Substitutions in a minibinder against a PIG-L deacetylase family protein

The target is a PIG-L deacetylase family protein from Halomonadaceae.

Target sequence: MKELLGKRILVIGAHPDDEVLGCGGLLAANADAGGESHVLIVSEGNAAQYGQNEEASKLRHSQLVGAGESLGVSQIFHWDYPDMRLDEVPHIELNSHLQNLISGGGYEFVFTHHPYDVNLDHKVVFQSVLVAVRPTPSCCVKGLFTYHVNSSTEWGMACHTDRFIPNAFLDISNWLDRKLNALSVYKDEIREYPHPRSIKAVRDRARVFGSEVGYEAAEAFGVIYWR

Starting binder sequence: SAKRILEEFLRILEESGFENLDDAAIERLEELADEMMEAMEDDEEAQVRAEVFKIFLEIIKNVEGDKKARKQYGEAMHRWAEKLLRRVA

All structures and binding effects described here are predicted by computation, and none has been measured in a laboratory.

What does Glu51→Lys do in the binder's third helix? It is predicted to destabilize the complex, so the starting design remains the incumbent, the best design so far. Glu51 only grazes the target's Ser62, yet with lysine no reliable bound arrangement emerges. So faint a contact explains little, and the charge reversal may be responsible.

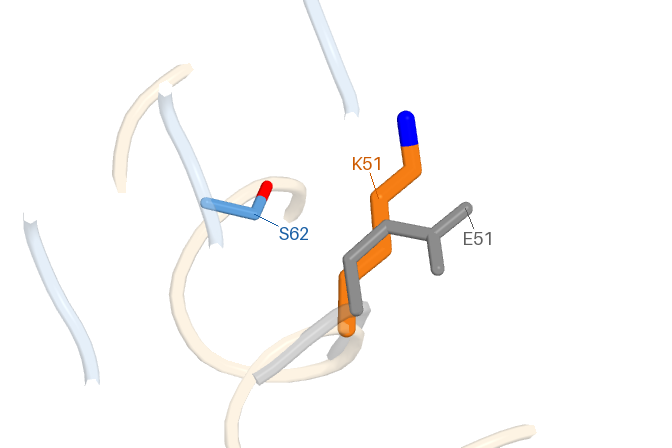
Glu51→Lys beside the target's Ser62, with the old side chain in gray, the new one in orange and the target residue in blue. Only one of the repeated predictions is pictured each time, with dashes for its possible hydrogen bonds; the discussion ignores those that don't recur across predictions.

How does Glu51→Met fare at the same position? Predicted affinity is essentially unchanged, and the incumbent stays. Methionine lies against the target's Leu59 and Ser62, and the binder's Trp80 gains contact with target Val65. Meanwhile, the salt bridge to target Glu69 passes from the binder's Arg49 to its Arg79. The added contact brings no clear benefit.

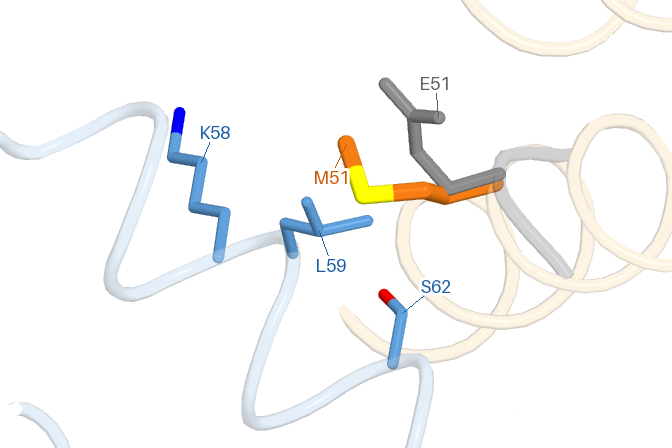
Glu51→Met with the target's Lys58, Leu59 and Ser62.

What about a branched hydrophobic side chain, with Glu51→Leu? It comes out level in the prediction and is not kept. Leucine rests more fully on the target's Ser62 than glutamate does, but covering this small polar residue apparently earns little.

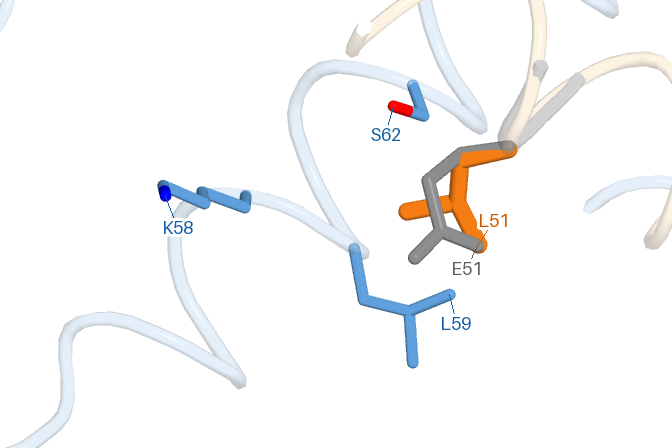
Glu51→Leu with the target's Lys58, Leu59 and Ser62.

Does shortening the acid with Glu51→Asp matter? The variant is about as good a predicted binder as the incumbent, which stays. Aspartate brushes the target's Ser62 just as glutamate does. Target Glu69 gains a salt bridge from the binder's Arg79 and loses a hydrogen bond from its Trp80, changes that may offset each other.

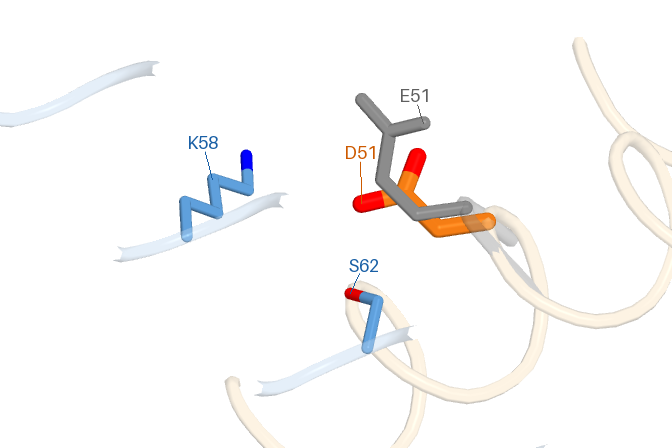
Glu51→Asp with the target's Lys58 and Ser62.

What happens one residue along the third helix, with Val52→Leu? Predicted affinity is much lower. Val52 nestles against the target's Ser62, Val65 and Gly66, whereas the leucine variant cannot be placed with confidence. Glycine lets a neighboring helix approach closely, so the longer side chain probably lacks room.

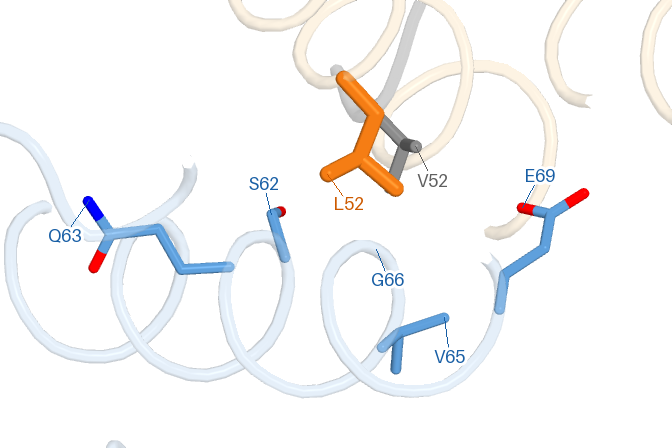
Val52→Leu with the target's Ser62, Gln63, Val65, Gly66 and Glu69.

How does Arg49→Lys, which keeps a positive charge on the third helix, compare? It comes out behind in the prediction. Arg49 forms a salt bridge with the target's Glu69, and the lysine variant has no dependable modelled position on the target. Charge alone seems insufficient, perhaps because lysine lacks arginine's flat hydrogen-bonding group.

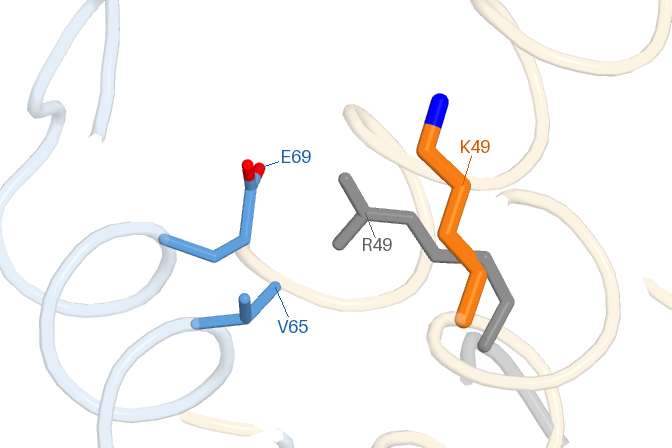
Arg49→Lys with the target's Val65 and Glu69.

What follows from Ala76→Val in the binder's fourth helix? It is predicted to stabilize the complex, and this design becomes the incumbent. Alanine makes no consistent contact, while valine reaches the target's Glu69 and Ser70. Its two extra methyl groups plausibly fill a gap beside the target helix.

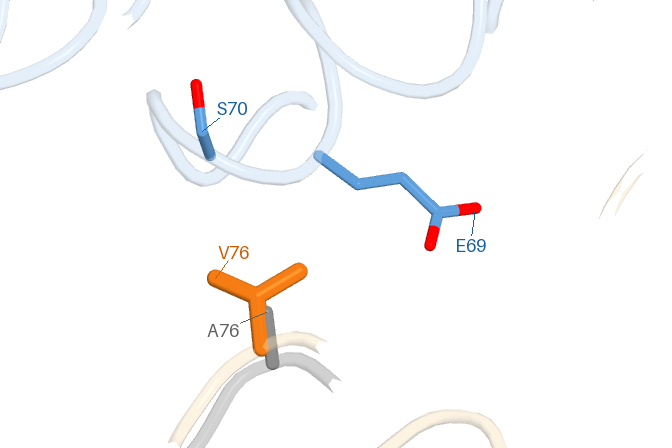
Ala76→Val with the target's Glu69 and Ser70.

With Val76 in place, what does Ile59→Pro do in the third helix? The variant is a far poorer predicted binder. Ile59 makes hydrophobic contact with the target's Val185, and with proline no convincing complex is found. Proline lacks the backbone hydrogen-bond donor that a helix uses, so it may distort the helix as well as remove that contact.

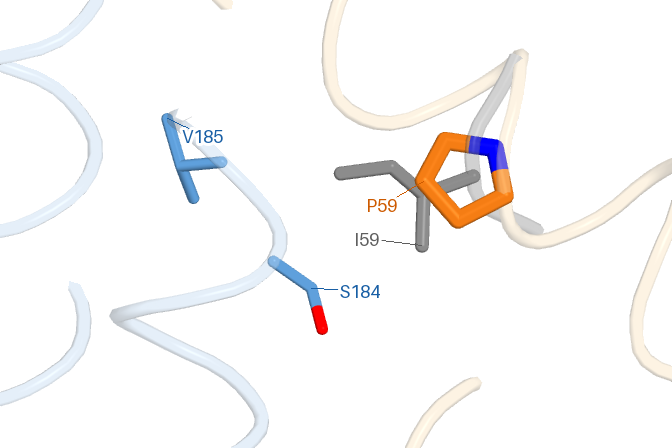
Ile59→Pro, overlaid on the earlier design's pose, with the target's Ser184 and Val185.

What is the effect of Lys68→Arg in the fourth helix? Predicted affinity hardly moves, and the incumbent keeps lysine. Both side chains form a salt bridge with the target's Asp177, which suggests that either positive group serves at this position.

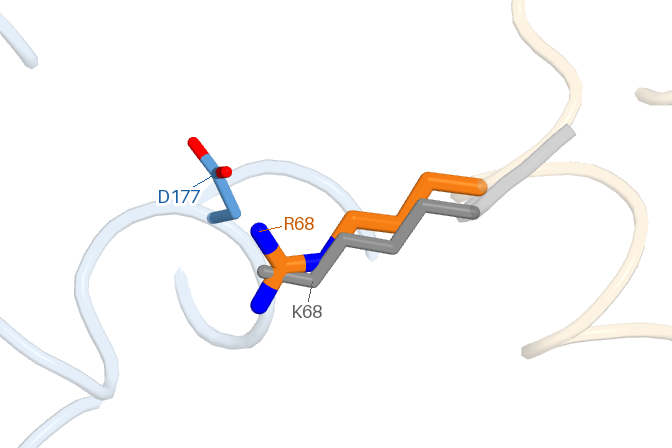
Lys68→Arg with the target's Asp177.

How does the neighboring substitution Ala69→Tyr turn out? It is predicted to destabilize the complex severely. The binder's Ala69 lightly touches the target's Asn181, and the tyrosine variant has no well-defined binding mode. A faint contact need not mean spare room, and the large ring probably crowds the target.

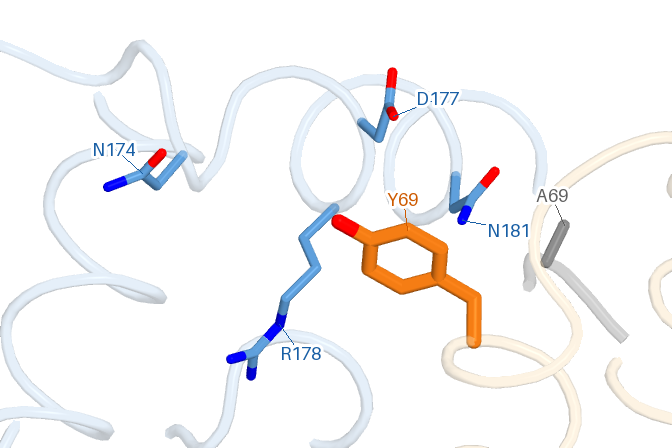
Ala69→Tyr with the target's Asn174, Asp177, Arg178 and Asn181.

What does removing one carbon with Ile59→Val do? Predicted affinity is lower than the incumbent's. Isoleucine sits against the target's Val185, whereas valine only skims it and the adjacent Ser184. The binder's Val76 also loses contact with target Ser70. Isoleucine's additional reach appears to matter.

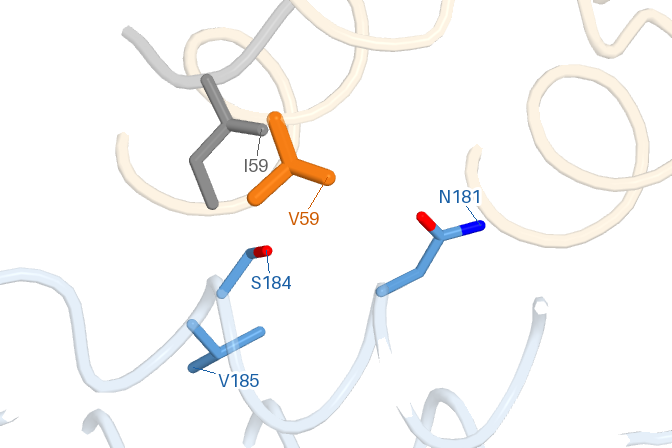
Ile59→Val with the target's Asn181, Ser184 and Val185.

How does a polar side chain fare with Val52→Asn? It comes out far behind in the prediction. In the incumbent, Val52 fits against the target's Ser62 and Gly66, but asparagine leaves the binder's placement uncertain. Burying an amide without partners is probably costly. Taken with the leucine result, this suggests that the site selects for both compactness and nonpolar character.

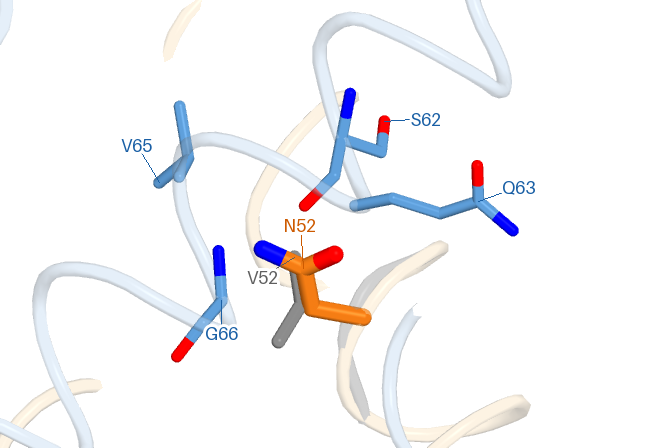
Val52→Asn, overlaid on the earlier design's pose, with the target's Ser62, Gln63, Val65 and Gly66.

What comes of Ile59→Thr? The variant is a poorer predicted binder. Isoleucine's packing against the target's Val185 gives way to glancing contacts with that residue and Asn181. The binder also loses Phe56's contact with target Val185, Lys68's salt bridge to target Asp177 and Gln72's hydrogen bond to target Asn181. As with valine, a shorter side chain seems to seat this region less well.

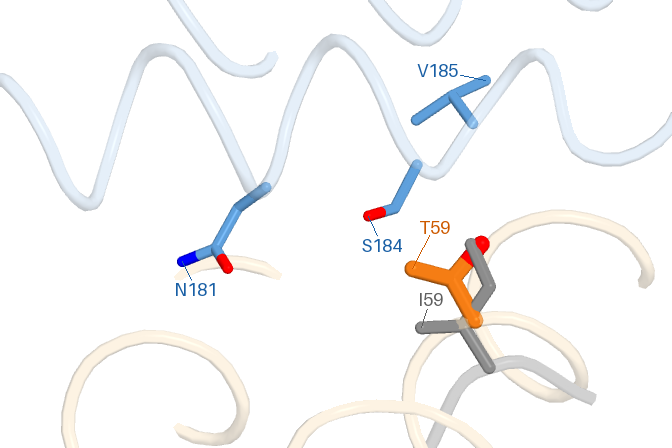
Ile59→Thr with the target's Asn181, Ser184 and Val185.

What happens when Tyr73→Phe removes a hydroxyl from the fourth helix? Predicted affinity is much higher, and the new incumbent carries both Val76 and Phe73. Tyrosine leans on the target's Asn181 and hydrogen-bonds to its backbone. Phenylalanine gives up that bond but contacts the target's Ser70, Asn181 and Val185. The binder's Gln72 also gains packing against target Ser70 and Arg178, plus a hydrogen bond to the Arg178 backbone. The hydroxyl may have been preventing a closer fit worth more than its own bond.

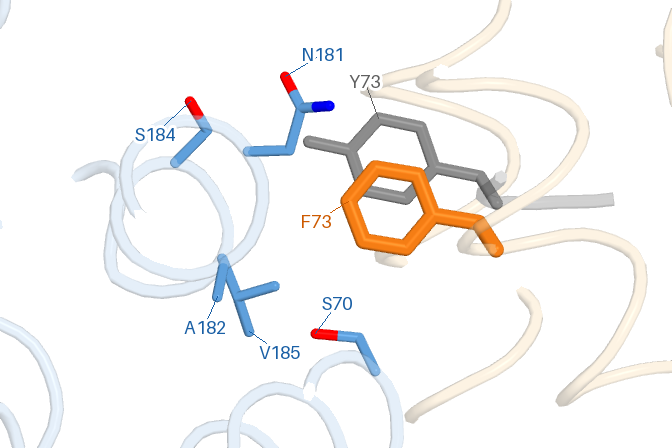
Tyr73→Phe with the target's Ser70, Asn181, Ala182, Ser184 and Val185.

Does Val48→Thr in the third helix change anything? The prediction is roughly a tie, so valine stays. Valine contacts the target's His61, Ser62 and Val65, and the similarly shaped threonine keeps all but His61. This position appears to tolerate some polarity.

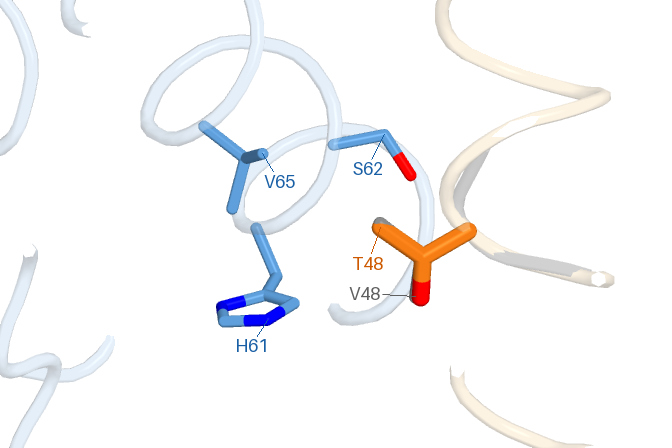
Val48→Thr with the target's His61, Ser62 and Val65.

How does Arg49→His compare with the incumbent? It is a better predicted binder, and His49 is carried forward with Val76 and Phe73. The salt bridge to the target's Glu69 is replaced by a hydrogen bond and packing against the same residue. Histidine shares with arginine a flat hydrogen-bonding group that lysine lacks, so geometry may count for more than charge here.

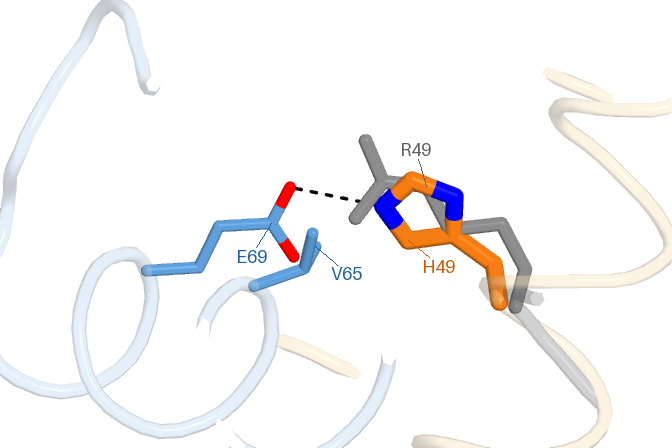
Arg49→His with the target's Val65 and Glu69.

What does Trp80→Ser do in the fourth helix? It is predicted to destabilize the complex and is not kept. Both residues hydrogen-bond to the target's Glu69, but only tryptophan also lies against it. Although the binder's Val76 regains contact with target Ser70, its His49 stops packing against Glu69, and its Gln72 loses both the Ser70 contact and the bond to the target's Arg178 backbone. The broad ring probably supplies support that a hydrogen bond alone cannot.

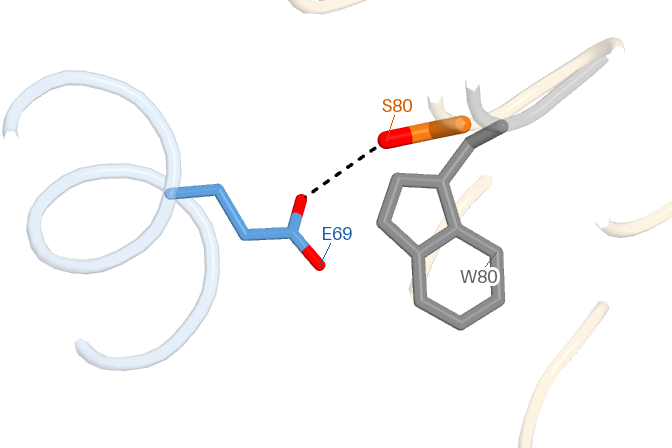
Trp80→Ser with the target's Glu69.

How does Glu51→Met fare when made on the present incumbent? This time it comes out behind in the prediction, and glutamate stays. Glu51 now rests against the target's Ser62. Methionine keeps that contact and adds target Leu59, while the backbone of the binder's Val48 gains a hydrogen bond to Ser62. These gains do not explain the decline, but the result shows that a substitution neutral in one design can be unfavorable in another.

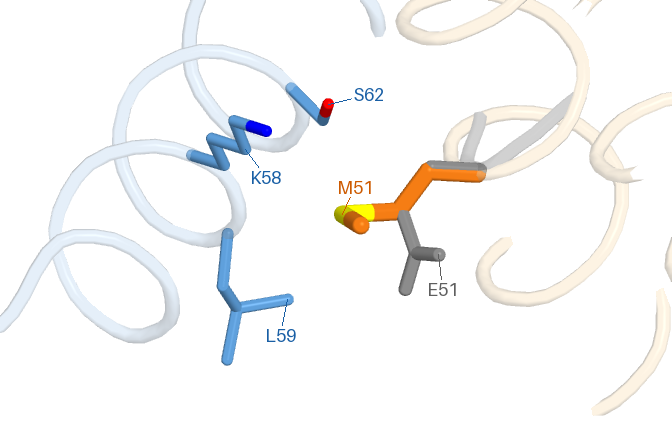
Glu51→Met with the target's Lys58, Leu59 and Ser62.

The best design overall carries Arg49→His + Tyr73→Phe + Ala76→Val. Its predicted affinity is much higher than the starting design's, and its interface is modelled with confidence.

Final binder sequence: SAKRILEEFLRILEESGFENLDDAAIERLEELADEMMEAMEDDEEAQVHAEVFKIFLEIIKNVEGDKKARKQFGEVMHRWAEKLLRRVA

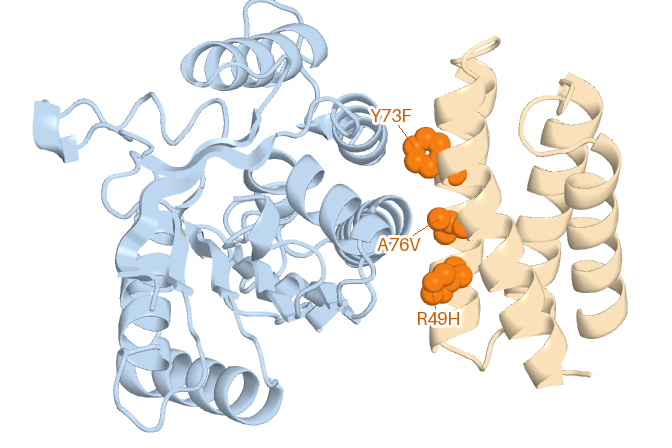
The whole final complex, with the target in pale blue, the binder in pale orange and the side chains that differ from the start as orange spheres.

The predictions favor a binder whose third and fourth helices fit closely against the target's helical stretches around Ser62 to Ser70 and Asp177 to Val185. At the center they favor nonpolar side chains of particular sizes: compact Val52 opposite target Gly66, Ile59 reaching target Val185, Phe73 spanning target Ser70, Asn181 and Val185, and Val76 beside target Glu69. The binder's Ile55 and Phe56 add to this packing, although neither is varied in these trials.

Around that center, the predictions favor side chains that both pack and hydrogen-bond, as the binder's His49 and Trp80 do at target Glu69. The binder's Gln72, also unvaried, bonds to target Ser70, Arg178 and Asn181. Either lysine or arginine at binder position 68 pairs with target Asp177, and position 48 accepts valine or threonine.

The binder changes to avoid, according to the predictions, are a longer or polar side chain at 52, a shorter one or proline at 59, a bulky ring at 69, the tyrosine hydroxyl at 73, loss of the ring at 80, and lysine at 49 or 51. Extra hydrophobic contact at position 51 brings no predicted gain.